Student: How does a binder grip a helical surface where greasy side chains lie among serines, lysines and an arginine? It has to cover the nonpolar parts without stranding the polar ones. My target is an anti-sigma factor antagonist from Chlorobiales, or possibly one domain of it.

Target sequence: MNSRQHHAKHFSSYVLFATQNDEDFISLTLNTQVSSSRAVIEVSGELWGGEQSQPLYNEVTRLLEAGQKEVVLNISNVFFANSSGVGLLIRLHVKAEKLGAKLIIANPTPNLKKVFETMNLTQVLHIESAAA

Starting minibinder, 71 residues: HEGYRLVDEFFTYDDPDDNEKLAFFFGFVYDPNGNLVYSFLRYGGYDDDPEDARERARREFERAAEEFLNQ

Co-folded model of the target and the binder:
């Protein structure tokens, strides 16, 4: 059962999804591995931007400001991104460039890869299909 | 192009702590069955009125969508 649907479909002000467990609402999980030359964040779930995706923004920013020169987002388990989610990836790319670093978007699903291609982002974002 | 729908979204990001102003324009074209067939994005900094950036991006989107639909 999708508990997010039940919470989101309750059109009552008395049902708050942000009480104790926002993870059940729209999933986004991160697992960071730092090596000598780069940091890799395994990203799973969906990218909706805004508050839902703030943990990703914070983690990439933390790594960049700590001096990481390469940060890899492995999005092989990201199956959806809305406009704000794509905007977040662009914001992080711009931030990395400003700090003299590189944000690499790795292993997009075929659907997301097509979205990047039709938006002409393949020439802007650093997208790699084999960065495992 | 009968039954096709053009939809757009526009939003800005403004970080007051570092004077960063970015605007994003997303355009989408749906066929008569509701399938997404074309996506469009323009983004960049804005200094003055974000509505000027939105209008320019919208005109570009409409032109690009028309070219796509005429293939």
């Amino acid at each position: 059962m999708n508990s997010r649907q039940h919470h989101a479909k309750h059109f009552s002000s008395y049902v708050l999804f942000a009480t104790q467990n926002d993870e059940d609402f729209i999933s986004l999980t991160l697992n960071t591995q730092v090596s000598s030359s780069r940091a890799v964040i395994e990203v799973s779930g969906e990218l909706w931007g805004g508050e839902q995706s703030q943990p990703l923004y914070n983690e990439v920013t933390r790594l960049l400001e700590a001096g990481q020169k390469e940060v890899v987002l492995n999005i092989s388990n990201v199956f959806f991104a809305n406009s704000s989610g794509v905007g977040l990836l662009i914001r992080l790319h711009v931030k990395a460039e400003k700090l003299g670093a590189k944000l690499i978007i790795a292993n997009p699903t075929p659907n997301l890869k097509k979205v990047f291609e039709t938006m002409n982002l393949t020439q802007v974002l650093h997208i790699e299909s084999a960065a495992a | 192009h009968e039954g096709y729908r053009l939809v757009d979204e526009f939003f800005t990001y403004d970080d007051p702590d570092d004077n960063e102003k970015l605007a994003f324009f997303f355009g989408f074209v749906y066929d008569p069955n509701g399938n997404l067939v074309y996506s469009f994005l323009r983004y960049g900094g804005y200094d003055d009125d974000p509505e000027d950036a939105r209008e320019r991006a919208r005109r570009e989107f409409e032109r690009a969508a028309e070219e796509f639909l005429n293939q």

Tutor: The binder presents three strands and their loops to that surface. All the structures and binding outcomes here come from computation, not measurement. Each swap is in the binder, and each mutant is compared with the reference, the best design so far.

Student: Is Val37 to Glu worth synthesizing for tighter binding?

Tutor: Probably not; predicted binding looks unchanged. Neither side chain makes steady target contact from this spot on strand 3. Binder Asp15 gains a salt bridge to target Lys95, without evident benefit. We keep the starting design.

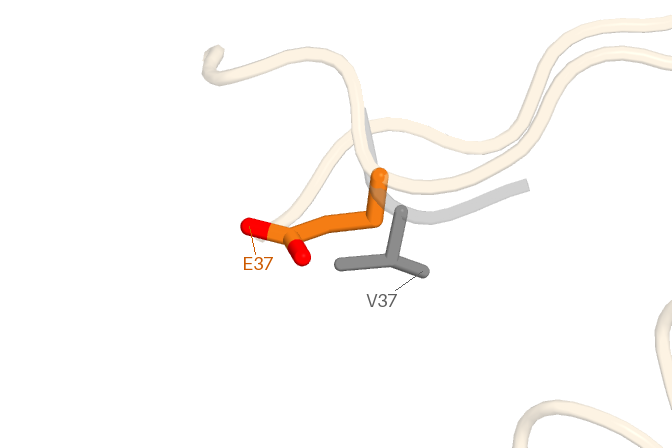
Val37 to Glu, with the old side chain gray and the new one orange; target residues, blue in close-ups, are too distant to appear. Throughout, dashed lines are the polar contacts of just the one model drawn; the discussion ignores those that don't recur across predictions.

Student: How would Ser39 to Phe change the interaction?

Tutor: It is predicted to weaken it. Ser39, on strand 3, only grazes target Thr118 and Met119, and the mutant has no reliable placement. The ring may be too large for the gap.

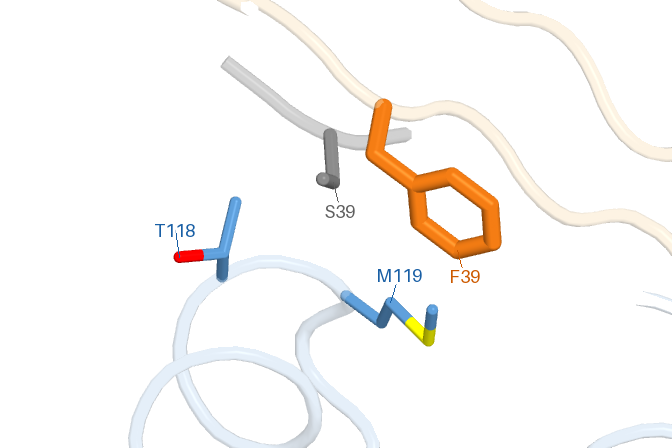
Ser39 to Phe, near target Thr118 and Met119.

Student: Summarise the consequence of Glu9 to Ile, Phe28 to Met and Ser39 to Thr together.

Tutor: Reduced predicted binding, with an uncertain pose. Isoleucine cannot make Glu9's hydrogen bond from strand 1 to target Ser83, methionine replaces a strand 2 ring lying against target Met119, and threonine adds bulk at 39. Any could contribute.

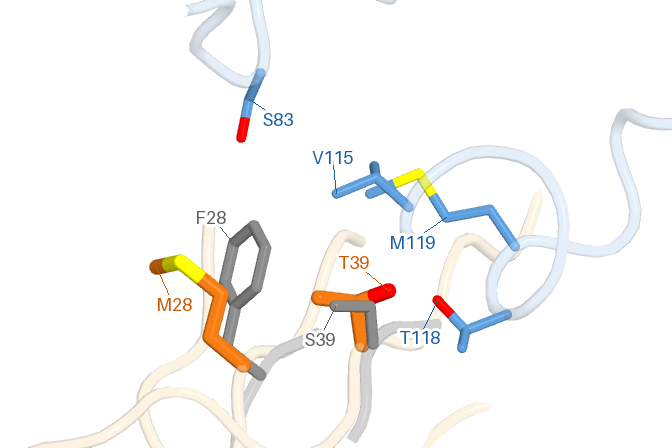
Ser39 to Thr and Phe28 to Met, overlaid on the earlier pose, with target Ser83, Thr118 and Met119.

Student: Would a mutant with Tyr13 to Val, Asp15 to Glu and Leu22 to Trp outcompete the reference?

Tutor: Plausibly yes, by prediction, so it becomes the reference. On strand 1, Val13 rests against target Arg91 as tyrosine did. In the loop, Asp15 had no steady partner, whereas the longer Glu15 forms a salt bridge with Arg91 and both packs against and hydrogen-bonds to target Tyr57. On strand 2, Leu22 merely brushed Arg91, while tryptophan's broad ring covers it and target Val94.

The pose also shifts, bringing binder Pro16 and Asp17 to Tyr57, though Asp17 ends up near the like charge of target Glu65. No single swap can take the credit.

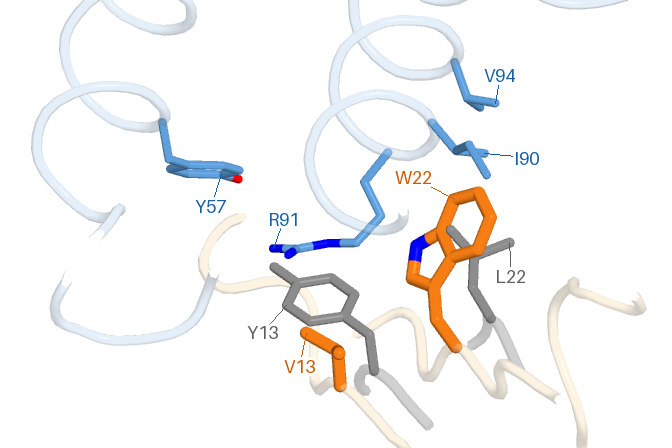
Tyr13 to Val and Leu22 to Trp, with target Tyr57, Ile90, Arg91 and Val94.

Student: Would you expect Phe24 to Met to help engagement?

Tutor: No, it should hinder it, according to the prediction. Phe24, on strand 2, lies over target Gly87, Ile90 and Arg91, and the mutant cannot be placed confidently. Glycine leaves an opening on a helix that a flat ring probably fills better than a flexible chain.

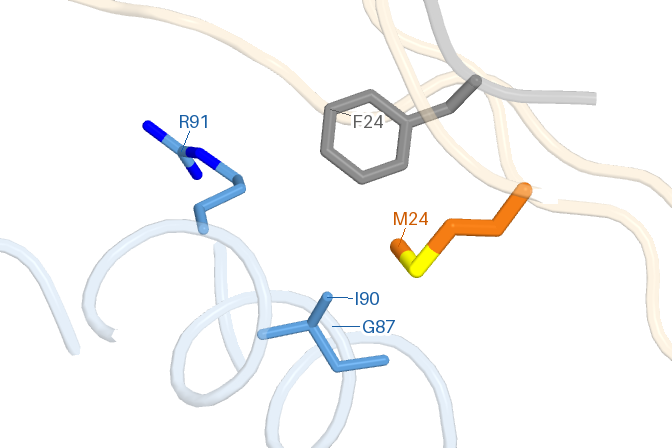
Phe24 to Met, with target Gly87, Ile90 and Arg91.

Student: Evaluate Phe11 to Met: better, worse or equivalent?

Tutor: A far worse predicted binder. Phe11 reaches from strand 1 onto target Ser83 and Ser84, and with methionine no convincing pose emerges. Those small residues may need a broad, rigid cover.

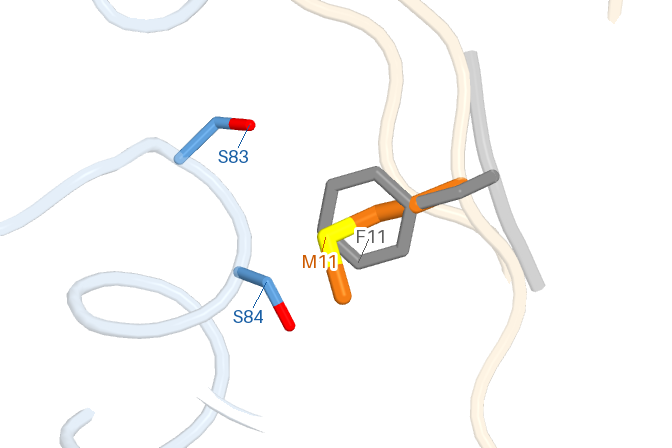
Phe11 to Met, overlaid on the earlier pose, with target Ser83 and Ser84.

Student: Is Phe26 to Asp worth making?

Tutor: No, it is predicted to bind far worse. Phe26, on strand 2, packs against target Ser83 and Met119, and the mutant's position is unresolved. Aspartate removes the ring and puts charge beside a greasy methionine, both likely costly.

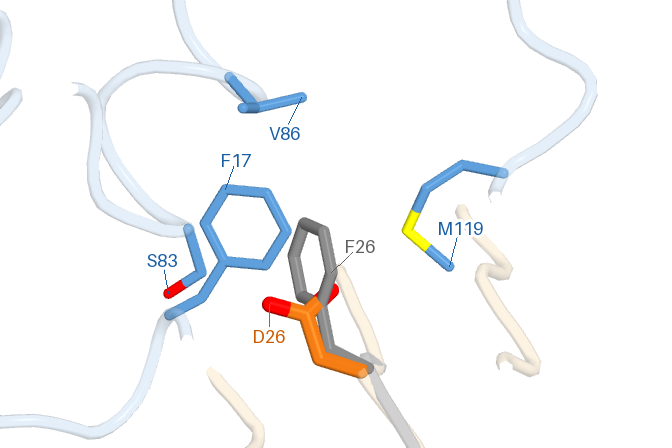
Phe26 to Asp, overlaid on the earlier pose, with target Ser83, Val86 and Met119.

Student: How would Phe26 to Ser change things?

Tutor: It would greatly weaken predicted binding, again leaving no dependable pose. Serine is neutral, so aspartate's charge is unlikely to be the whole story. Losing the ring is what they share.

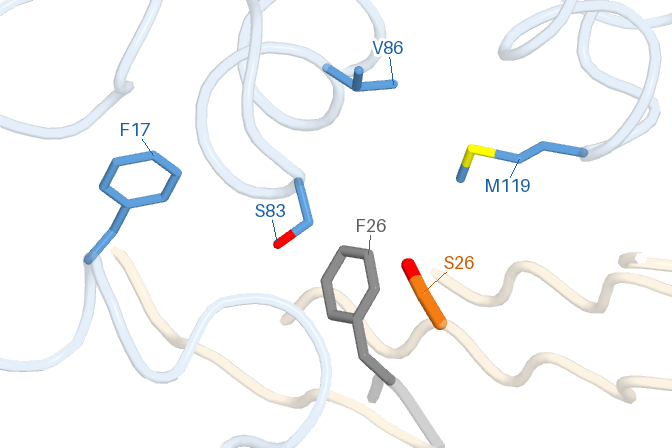
Phe26 to Ser, with target Ser83, Val86 and Met119.

Student: What follows from combining Glu9 to His, Phe24 to Leu and Tyr43 to Phe?

Tutor: Sharply reduced predicted binding, with no settled pose. The swaps alter the partner of target Ser83, remove the ring over target Gly87, and take the hydroxyl off a strand 3 ring touching target Ile90. Their effects cannot be separated.

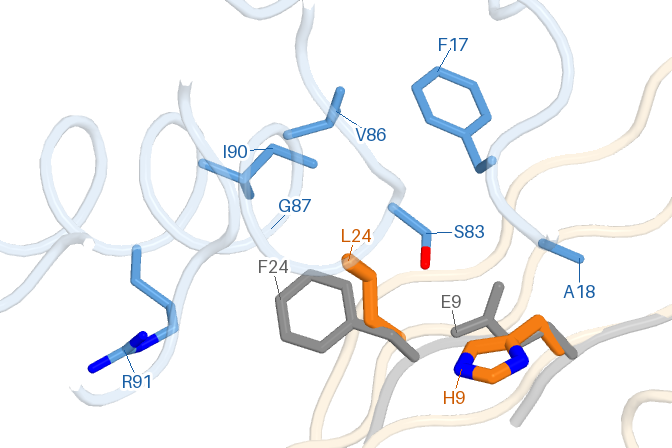
Glu9 to His and Phe24 to Leu, overlaid on the earlier pose, with target Ser83, Gly87, Ile90 and Arg91.

Student: Would Ser39 to Ala outcompete the reference?

Tutor: Yes, it is predicted to, and we carry it forward. In the outgoing reference, Ser39 hydrogen-bonds to the backbone of target Thr118. Alanine packs against that residue instead, and with a shift in pose its backbone hydrogen-bonds to that of target Ala8. Given the phenylalanine result, a small side chain seems to allow a closer approach.

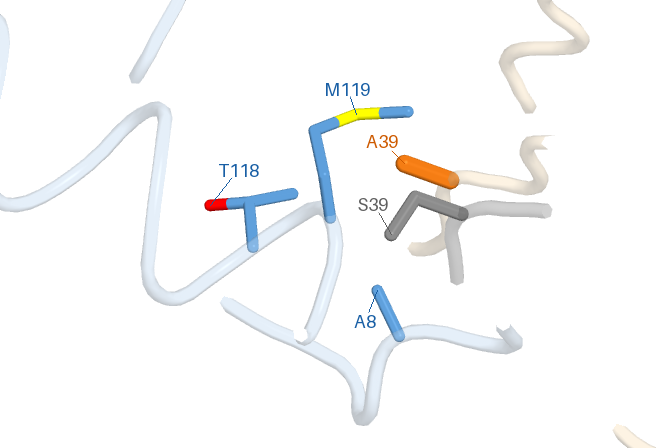
Ser39 to Ala, with target Ala8, Thr118 and Met119.

Student: Should Trp22 to Leu, Tyr38 to Phe and Glu55 to Arg help together?

Tutor: No, they are expected to hinder engagement severely, and the pose is uncertain. Leucine offers target Arg91 and Val94 less surface, and phenylalanine lacks the hydroxyl of Tyr38, a strand 3 residue hydrogen-bonded to target His7. Glu55, on the binder's helix, had no steady target contact. The blame cannot be assigned.

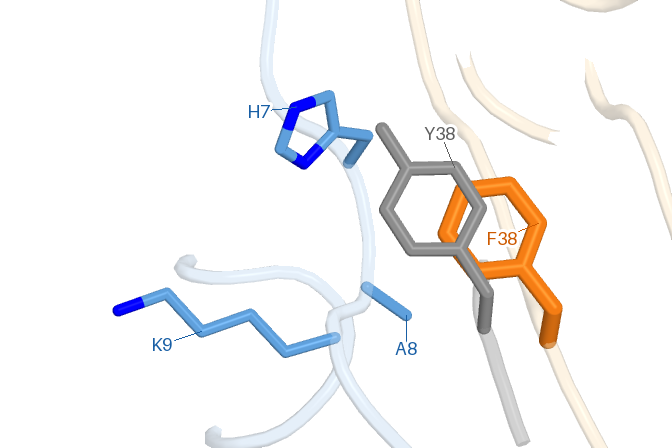
Tyr38 to Phe, with target His7, Ala8 and Lys9.

Student: How does Gly45 to Tyr rate?

Tutor: A better predicted binder, and our new reference. Gly45, on strand 3, only skims target Met1 and Asn2. Tyrosine reaches out to hydrogen-bond with target Lys98, which plausibly explains the gain.

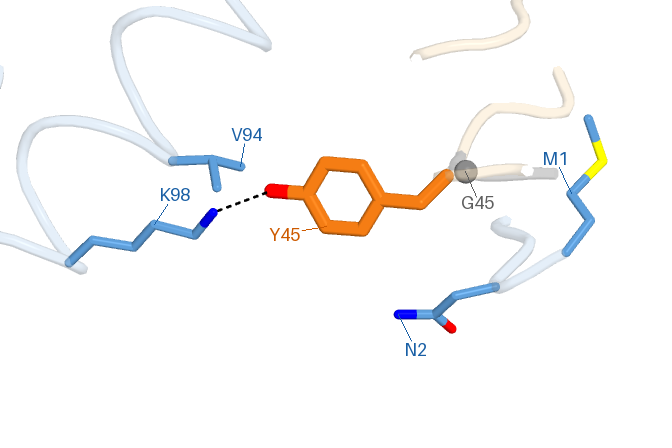
Gly45 to Tyr, with target Met1, Asn2, Val94 and Lys98.

Student: Is Phe11 to Ile worth synthesizing?

Tutor: No, its predicted binding is worse. Isoleucine still touches target Ser83 and Ser84, so the partners alone don't explain it. As with methionine, the fit may be poorer without a flat ring.

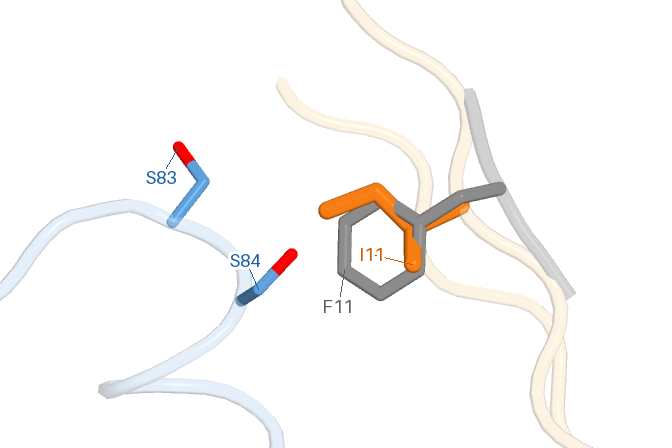
Phe11 to Ile, with target Ser83 and Ser84.

Student: How would Pro16 to Thr, Phe26 to Leu and Leu36 to Phe change the interaction?

Tutor: They would weaken it greatly in the model, which finds no trustworthy pose. Pro16 leans on target Tyr57, Phe26 covers target Ser83, Val86 and Met119, and Leu36, in a loop, makes only glancing contact. Earlier results make losing Phe26 a suspect, but this mutant doesn't isolate it.

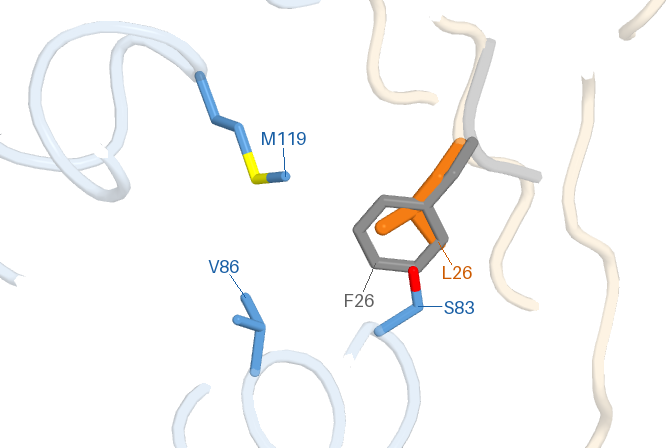
Phe26 to Leu, overlaid on the earlier pose, with target Ser83, Val86 and Met119.

Student: Summarise Glu9 to Met, Asp17 to Leu and Ala23 to Glu together.

Tutor: Much reduced predicted binding, without a clear pose. Nonpolar side chains replace Glu9, which bonds to target Ser83, and Asp17, which hydrogen-bonds to target Tyr57 and pairs with target Lys95. Removing the like charge near target Glu65 evidently isn't enough to compensate. Ala23, on strand 2, had no lasting contact, but may contribute too.

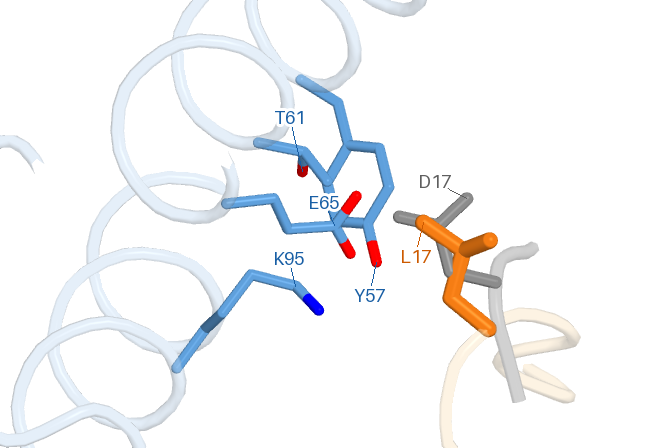
Asp17 to Leu, with target Tyr57, Thr61, Glu65 and Lys95.

Student: Would Leu36 to Glu outcompete the reference?

Tutor: Plausibly it would, going by the prediction, and it becomes the reference. Leucine brushes target His10, Phe11 and Thr118, while glutamate brushes only Thr118. These contacts don't explain the gain.

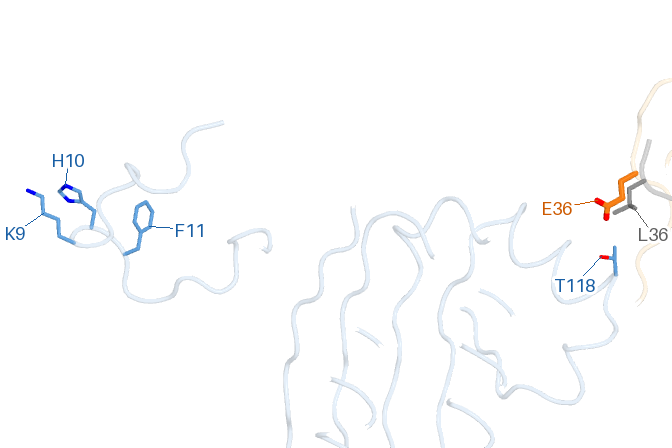
Leu36 to Glu, with target Lys9, His10, Phe11 and Thr118.

Student: Would Phe11 to Ile help in this background?

Tutor: No, it is expected to hinder engagement badly. This time the mutant has no credible pose, strengthening the case for a ring over target Ser83 and Ser84.

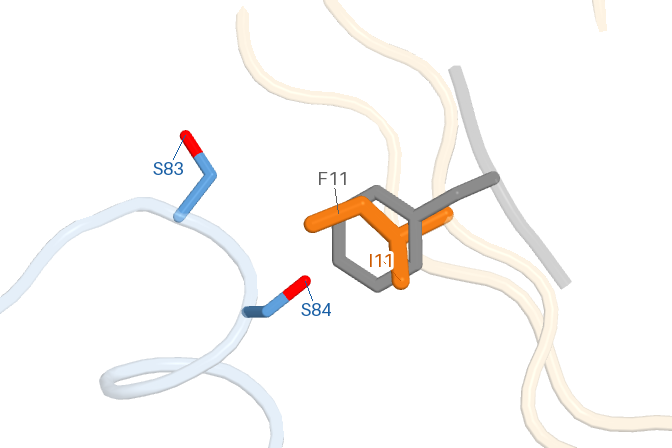
Phe11 to Ile, overlaid on the earlier pose, with target Ser83 and Ser84.

Student: Evaluate Glu20 to Asp.

Tutor: A far worse predicted binder. Glu20 forms a salt bridge from its loop to target Lys98, and the mutant's placement is unreliable. Aspartate keeps the charge but is one carbon shorter, so reach may matter.

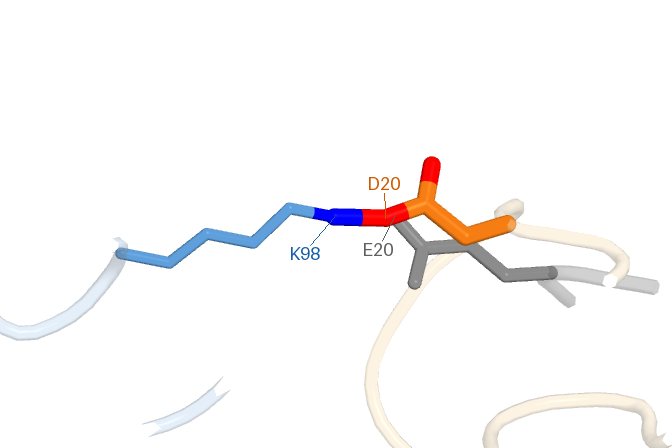
Glu20 to Asp, with target Lys98.

Student: Is Val37 to Glu worth making on the present reference?

Tutor: No, it is now predicted to bind far worse. Valine had no steady contact; Glu37 gains a hydrogen bond involving backbone with target His10, but binder Asp17 loses its bond to target Tyr57. The acid newly next door at 36 might matter, though that is a guess. A swap tolerated in one background can be costly in another.

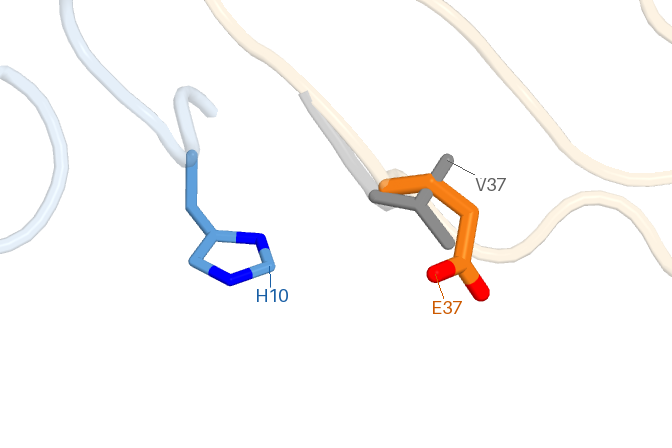
Val37 to Glu, with the old binder overlaid on the new pose, near target His10.

Student: Which design comes out best, and what does this target want?

Tutor: The design carrying Tyr13 to Val, Asp15 to Glu, Leu22 to Trp, Leu36 to Glu, Ser39 to Ala and Gly45 to Tyr. It is predicted to bind far better than the start, with a confidently modelled interface.

Final sequence: HEGYRLVDEFFTVDEPDDNEKWAFFFGFVYDPNGNEVYAFLRYGYYDDDPEDARERARREFERAAEEFLNQ

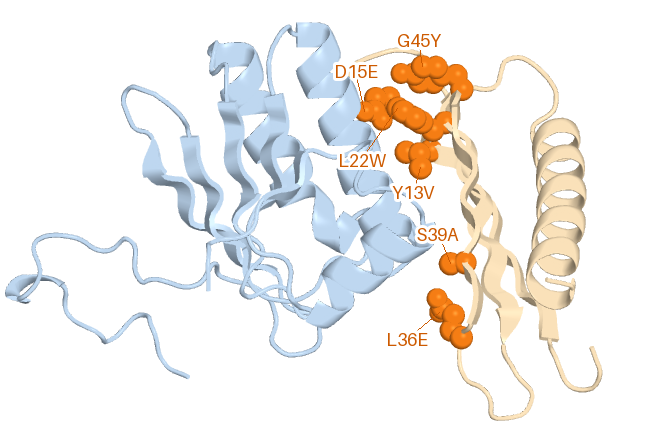
The final complex, with the target pale blue, the binder pale orange and side chains that differ from the start as orange spheres.

Tutor: The predictions favor an aromatic centre: Phe11 over the target's Ser83 and Ser84, Phe24 over its Gly87, Ile90 and Arg91, and Phe26 over its Ser83, Val86 and Met119. Binder Trp22, Phe28, Leu41 and Tyr43 extend that cover, though none was tested alone. Position 39 suits a small side chain, alanine, against target Thr118.

Around the edge, they favor polar groups with enough reach, especially Glu20 and Tyr45 to target Lys98. Glu9 to target Ser83, Glu15 to target Arg91 and Tyr57, and Asp17 to target Tyr57 and Lys95 also belong, on evidence from combined swaps. Glu36 is favored for unclear reasons. The predictions argue against replacing the central rings with aliphatic or small polar side chains, crowding position 39, shortening Glu20, or adding Glu37 to this design.